The binder covers an arginine-rich surface of an AlpA family transcriptional regulator from Cellvibrionales. The patch combines helical stretches, one bearing a tyrosine, with a loop of glycine, threonine, serine and arginine.

Target sequence: MSKDKDPHKVSAQDRRLIRLREVQKLTGLSRSYVYELVKRRLLPQPVALVPGGTSRAWVESEILDFIDQRIAERDLEVSHVEAA

The starting design is a helical minibinder of 94 residues: SIPAFIATLERFAAEHGGKFDAEDVRGFRLATAELKAEAEKGEPDDAILDDKLAFIWDKLTRFTGQAEQRGLSQSILDQIARMKQTADRRLDAL

Structure prediction before any mutation:
């Protein structure tokens, strides 16, 4: 019996929450820069894991989307320059 | 040490908490208590310690901004800066 196929359940990998350490590993950013970019709204906002609590996490797919956007902007610039 | 650092955080909140946004002080006090509870365990979880230290670091950054905006003393700004440096060093050690 597959518990992962229950139609009302979302796969953990579709909605994975990650902590600051993993955000840093994925992005290469220092802790200070992560929070600076959050403050400037240039990085996805973290979510509170418990209402009124102190635990913060990021949606992994949003962090990956941020990275993908950086890659796409680089790739667009490269393809534009390479006209041959 | 973690116990000495926690005592410093508690004293700061007790002495100066009324000078900052109440929501930020509430979060700061809560995270400090959670850090203390975790640090007192026989096998503290580094991921939990990291989480609470990072939250505290963020609140201290907010206090810096509020202290500057409200013209609070250089002594208060210096205390906040020292606590941020300590939190940062402990986060790096994890």
């Amino acid at each position: 019996m597959s518990k992962d196929k229950d139609p009302h359940k979302v796969s953990a990998q579709d909605r994975r929450l990650i902590r600051l350490r993993e955000v840093q590993k994925l992005t290469g950013l220092s802790r200070s820069y992560v929070y600076e970019l959050v403050k400037r709204r240039l990085l996805p906002q973290p979510v509170a894991l418990v209402p009124g609590g102190t635990s913060r996490a990021w949606v992994e797919s949003e962090i990956l989307d941020f990275i993908d956007q950086r890659i796409a902007e680089r790739d667009l610039e490269v393809s534009h320059v390479e006209a041959a | 040490s973690i116990p000495a650092f926690i005592a410093t955080l508690e004293r700061f909140a007790a002495e100066h908490g009324g000078k900052f946004d109440a929501e930020d002080v509430r979060g700061f006090r809560l995270a400090t208590a959670e850090l203390k509870a975790e640090a007192e365990k026989g096998e503290p979880d580094d991921a939990i310690l990291d989480d609470k230290l990072a939250f505290i670091w963020d609140k201290l950054t907010r206090f810096t901004g509020q202290a500057e905006q409200r013209g609070l003393s250089q002594s208060i700004l210096d205390q906040i800066a020292r606590m941020k440096q300590t939190a940062d060093r402990r986060l790096d050690a994890l």

All structures here are predicted, and every effect on binding is computed from them rather than measured. Each variant changes the binder and is compared with the baseline, the best design so far.

## Variant 1: L30H

Binder Leu30, in helix 2, rests against target Thr54. What does L30H do?

Computed binding goes down, and the variant has no reliable placement on the target. Histidine may be too polar to replace leucine against the threonine's methyl group. The baseline stays.

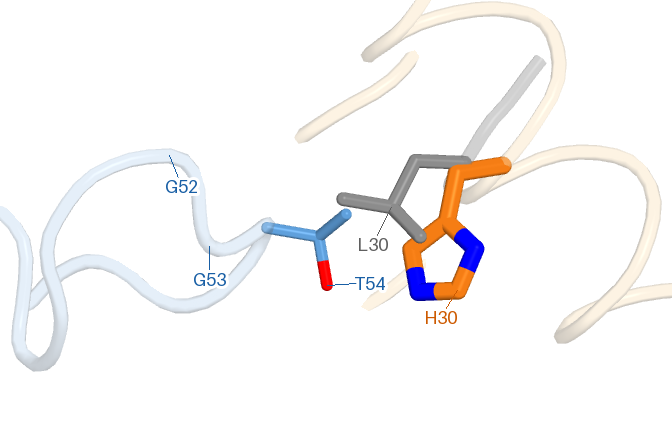
L30H near target Gly52, Gly53 and Thr54, with the old side chain gray, the new one orange and target residues blue. In every panel, a dashed line is a polar contact in that particular model; the text goes by what most predictions agree on, which may be fewer bonds.

## Variant 2: S75D

Binder Ser75, in helix 4, has no lasting contact with the target. Does S75D matter?

The variant scores about level with the baseline and is not kept. Asp75 also finds no partner, which probably explains the tie. Elsewhere, binder Lys59 comes near the similarly charged target Arg56.

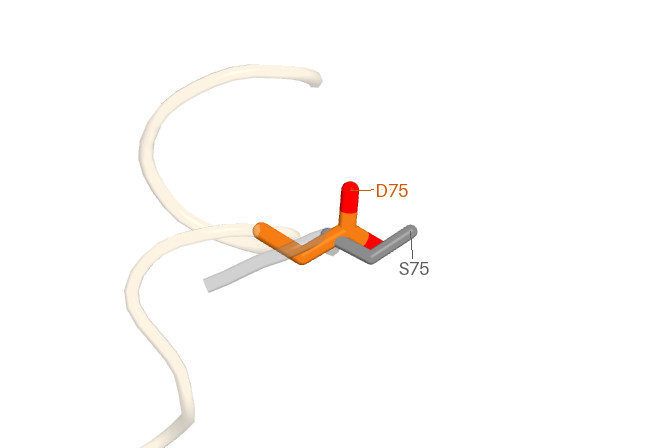
S75D, with no target residue near enough to draw.

## Variant 3: L30M/D50S/D88E/L91K

Binder Leu30 touches target Thr54, while Asp50 and Asp88 form salt bridges with target Arg21 and Arg31, respectively. Binder Leu91 contacts both arginines. How does L30M/D50S/D88E/L91K fare?

It scores far below the baseline, with no dependable complex. Removing an acid and adding a lysine beside arginines plausibly hurts, though no single change can be blamed.

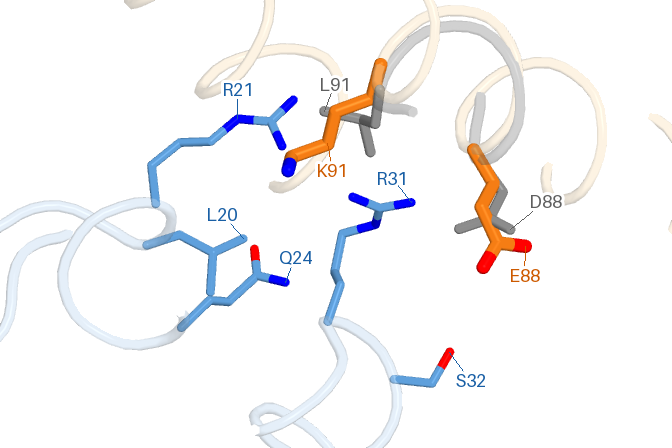
L91K and D88E overlaid on the baseline pose, near target Arg21 and Arg31.

## Variant 4: L91Y

In helix 4, binder Leu91 lies against target Arg31 and has a backbone hydrogen bond with target Arg21. What follows from L91Y?

The change is predicted to weaken binding and leaves the docking uncertain. A broad, rigid ring may fit this spot less well than an aliphatic chain.

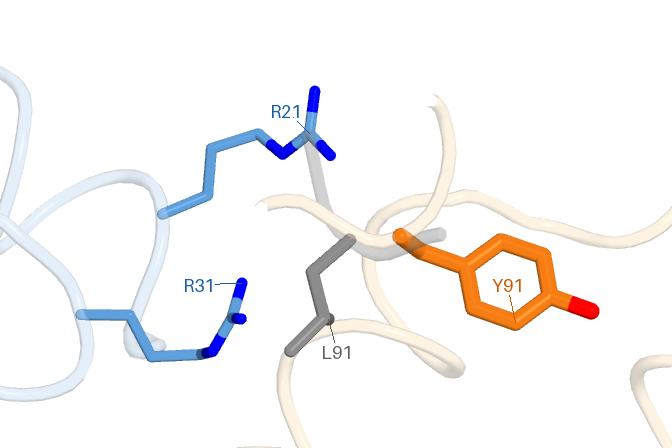
L91Y beside target Arg21 and Arg31.

## Variant 5: F55M

Binder Phe55, in helix 3, presses against target Thr54 and Arg56. What is the effect of F55M?

Computed binding goes down sharply, and no convincing arrangement emerges. Methionine is also hydrophobic, so this loop likely needs the size and flat face of the ring.

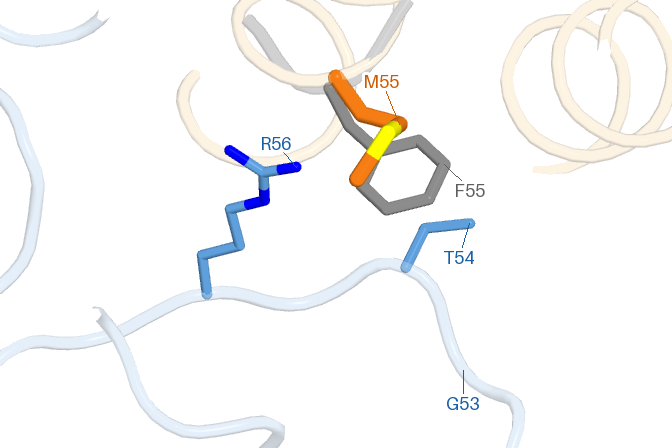
F55M with target Gly53, Thr54 and Arg56.

## Variant 6: W57L/D58A/S75D/L91M

Binder Trp57 lies on target Ser32 and Tyr35, and Asp58 meets the same tyrosine. Binder Ser75 has no partner, while Leu91 contacts target Arg21 and Arg31. What does W57L/D58A/S75D/L91M bring?

It scores far above the baseline and replaces it, carrying all four changes forward. Leu57 touches target Arg31 and Tyr35, Ala58 target Tyr35, and Met91 target Arg31, without the backbone bond to Arg21. Binder Thr61 now reaches target Tyr35 and Lys39. Binder Arg26 loses its hydrogen bond to the backbone of target Gly52, and binder Asp50 and Asp51 lose some packing but keep their salt bridges.

Smaller nonpolar side chains may let helix 3 settle around the tyrosine, but the credit belongs to the set.

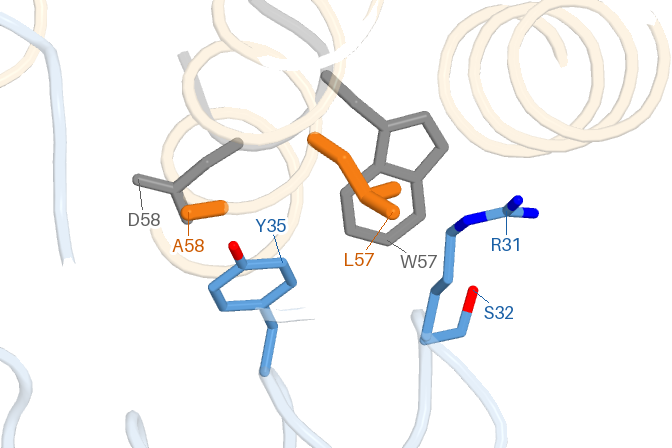
W57L and D58A near target Arg31, Ser32 and Tyr35.

## Variant 7: R26H

Binder Arg26, in helix 2, now has no consistent contact with the target. How does R26H compare?

It is a poorer predicted binder than the baseline. His26 has no stable partner either, so the contacts do not explain the loss.

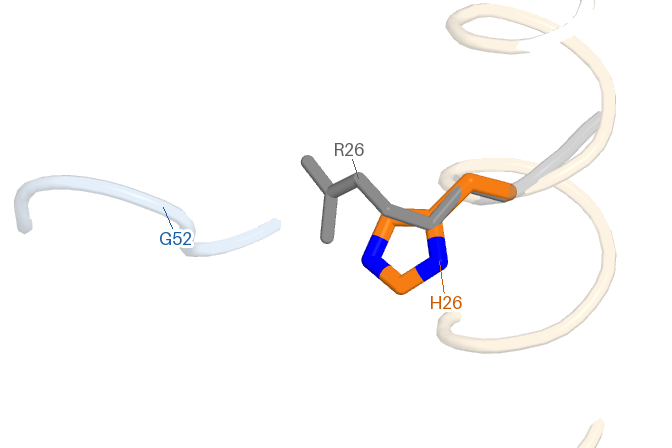
R26H near target Gly52.

## Variant 8: F55N/L57Q/T61D/D92E

Binder Phe55 touches target Thr54 and Arg56, Leu57 touches target Arg31 and Tyr35, and Thr61 touches target Tyr35 and Lys39. Binder Asp92 pairs with the charge of target Arg31. What happens with F55N/L57Q/T61D/D92E?

The set is predicted to weaken binding greatly, and its position on the target is unresolved. Making three packing positions more polar is a likely cause, although the changes cannot be separated.

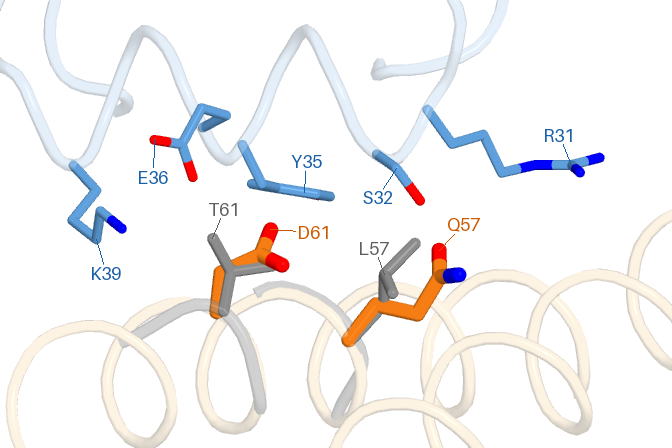
L57Q and T61D on the baseline pose, near target Arg31, Tyr35, Glu36 and Lys39.

## Variant 9: L30H/A31T/D50N/G65P

Binder Leu30 and Ala31 sit against target Thr54, Asp50 forms a salt bridge with target Arg21, and Gly65 grazes target Lys39. Where does L30H/A31T/D50N/G65P land?

It scores far below the baseline, without a trustworthy bound structure. L30H was already unfavorable alone, and the lost charge and a proline in helix 3 may add to the cost.

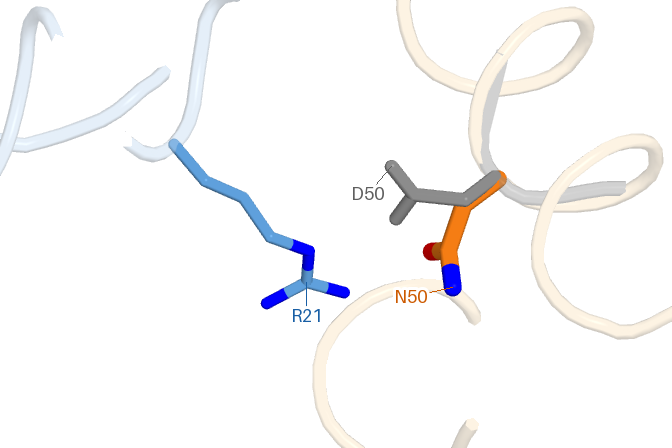
D50N placed on the baseline pose, beside target Arg21.

## Variant 10: A31P

Binder Ala31 meets target Thr54 from helix 2. What does A31P do?

Computed binding goes down steeply, and the binder cannot be placed with confidence. Proline lacks the backbone hydrogen that a helix uses for bonding, so it probably distorts the segment facing the loop.

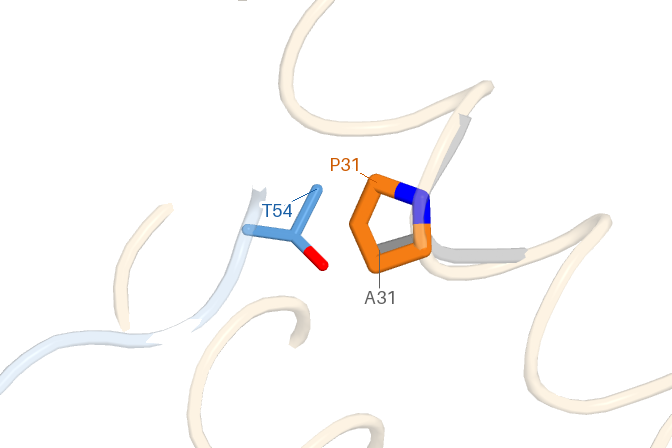
A31P overlaid on the baseline pose, next to target Thr54.

## Variant 11: K52Y

From helix 3, binder Lys52 hydrogen-bonds to target Thr54 and Ser55. How does K52Y fare?

This is a much poorer predicted binder, with no settled docking. Tyrosine can form hydrogen bonds, but its stiff ring presumably cannot reach both partners as lysine's flexible chain does.

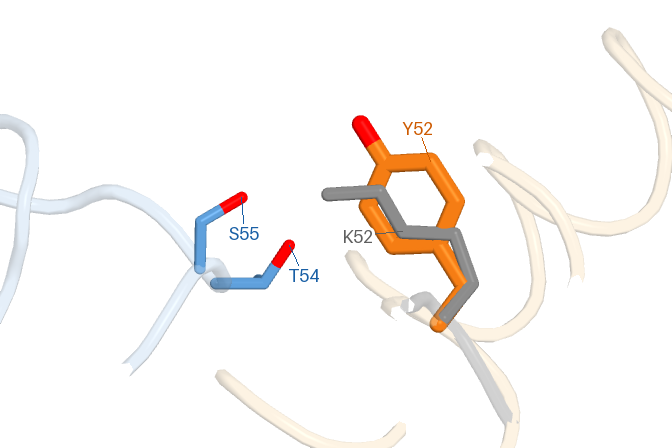
K52Y on the baseline pose, with target Thr54 and Ser55.

## Variant 12: L30K/L57G/G65A/D88E

Binder Leu30 touches target Thr54, Leu57 touches target Arg31 and Tyr35, and Gly65 brushes target Lys39. Binder Asp88 holds target Arg31 through a salt bridge and a backbone hydrogen bond. What comes of L30K/L57G/G65A/D88E?

The variant scores far below the baseline and gives no reliable contacts to inspect. Losing two leucines may strip away packing, and glycine may loosen helix 3, but each change's share is unknown.

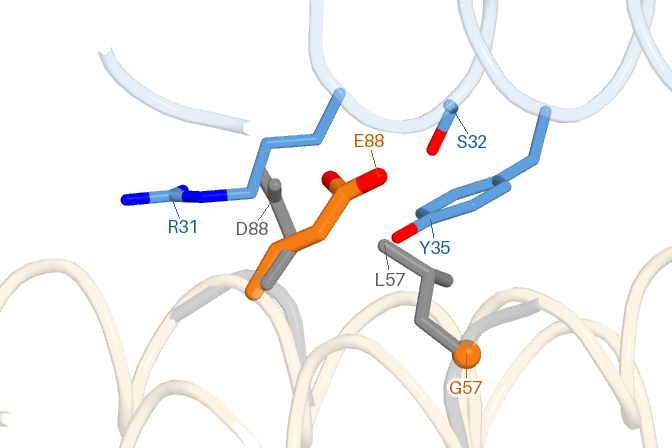
D88E and L57G laid onto the baseline pose, near target Arg31, Ser32 and Tyr35.

## Variant 13: D50P

Binder Asp50, in helix 3, forms a salt bridge with target Arg21. What is the result of D50P?

It is predicted to weaken binding severely, leaving no well-defined complex. Proline removes the charge and may also disturb the helix; either could account for the drop.

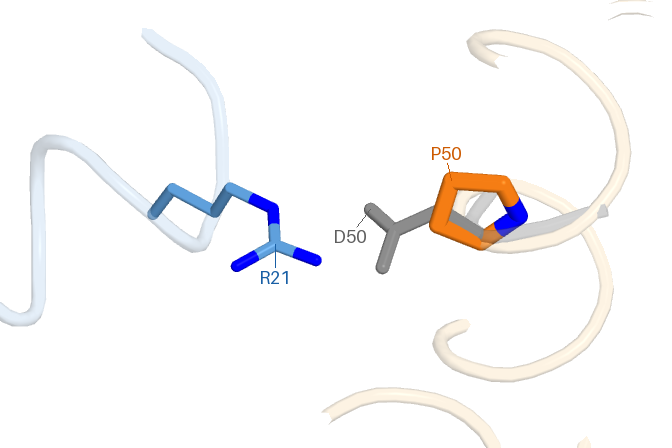
D50P on the baseline pose, beside target Arg21.

## Variant 14: T61Y

Binder Thr61, in helix 3, leans on target Tyr35 and Lys39. Does T61Y make a difference?

Computed binding is about unchanged, so Thr61 stays. Tyr61 keeps target Tyr35 and trades Lys39 for Ser32, while binder Ala54 gains a backbone hydrogen bond with target Tyr35. The gains and losses may cancel.

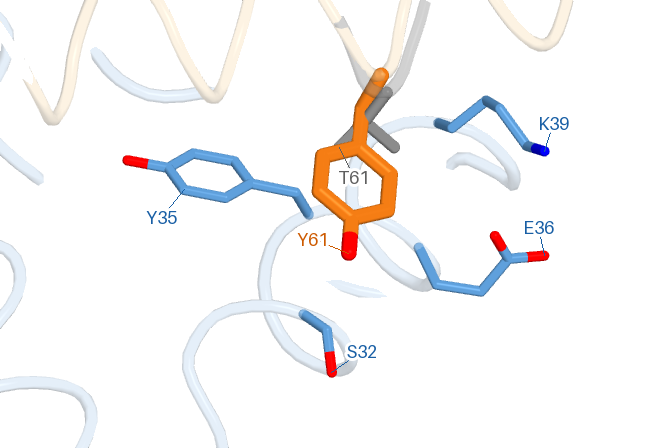
T61Y among target Ser32, Tyr35, Glu36 and Lys39.

## Variant 15: A58M

Binder Ala58, in helix 3, touches target Tyr35. How does A58M compare?

Computed binding goes up, and this variant becomes the baseline. Met58 contacts both Tyr35 and Arg56 of the target, and binder Ala54 gains a backbone hydrogen bond with that tyrosine. The same bond brought no net gain with T61Y, so the likelier benefit is a long nonpolar chain filling space between the target's helix and loop.

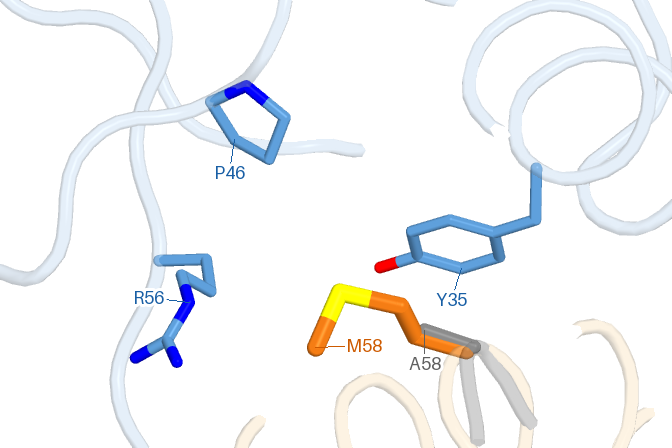
A58M with target Tyr35, Pro46 and Arg56.

## Variant 16: R62Q

Binder Arg62, in helix 3, makes no persistent contact with the target. What does R62Q do?

The variant is a better predicted binder and is the new baseline. Gln62 also lacks a partner, so the contacts offer no explanation, though shedding a positive charge may ease repulsion from this basic surface.

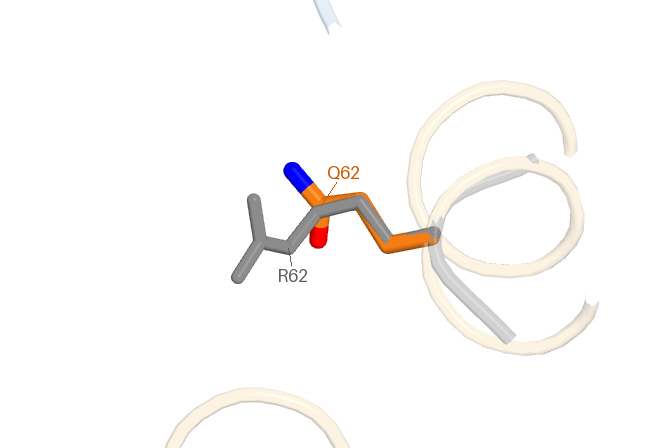
R62Q, with no target residue in drawing range.

## Variant 17: G18S

Binder Gly18, in helix 1, does not regularly touch the target. What follows from G18S?

It scores about the same as the baseline and is not adopted. Ser18 likewise stays off the interface, the probable reason.

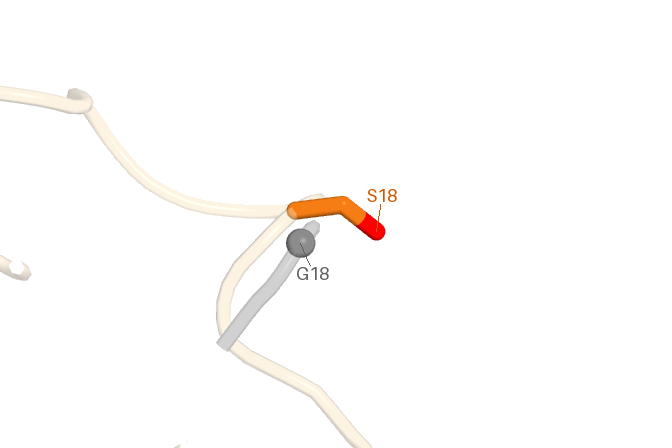
G18S, with no target residue close enough to show.

## Variant 18: R89A

Binder Arg89, in helix 4, has no stable target partner. How does R89A fare?

Predicted binding holds roughly steady, and the baseline stands. Ala89 gains no contact, and removing a positive charge evidently does not help everywhere.

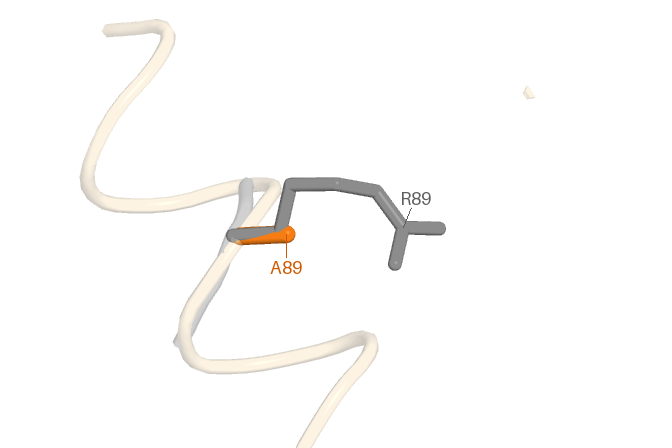
R89A, with no target residue near enough to appear.

## What the target wants

The best design is variant 15 with R62Q added, namely variant 16. It carries W57L/D58M/R62Q/S75D/L91M and scores far above the start, with a confidently predicted interface.

Final sequence: SIPAFIATLERFAAEHGGKFDAEDVRGFRLATAELKAEAEKGEPDDAILDDKLAFILMKLTQFTGQAEQRGLSQDILDQIARMKQTADRRMDAL

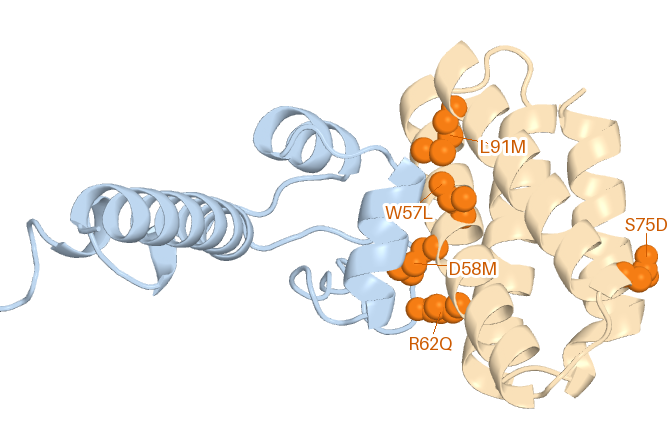
The final complex, with the target pale blue, the binder pale orange and side chains that differ from the start as orange spheres.

At the target's Thr54 to Arg56 loop, the predictions favor nonpolar packing from binder Leu30, Ala31 and an aromatic Phe55, alongside hydrogen bonds from Lys52. Binder Glu34 and Asp51 also hydrogen-bond there, but were never varied.

Around target Tyr35, they favor binder Leu57 and a long, nonpolar Met58, with either threonine or tyrosine at 61. They also favor keeping acids opposite the arginines: binder Asp51 with target Arg19, Asp50 with target Arg21, and Asp88 and Asp92 with target Arg31, which binder Met91 also touches. No variant isolates the worth of these charges. Away from direct contact, the predictions prefer glutamine to arginine at binder position 62, and arginine to histidine at 26.

They disfavor proline in the contacting helices, histidine at 30, tyrosine at 52 or 91, and loss of the ring at 55.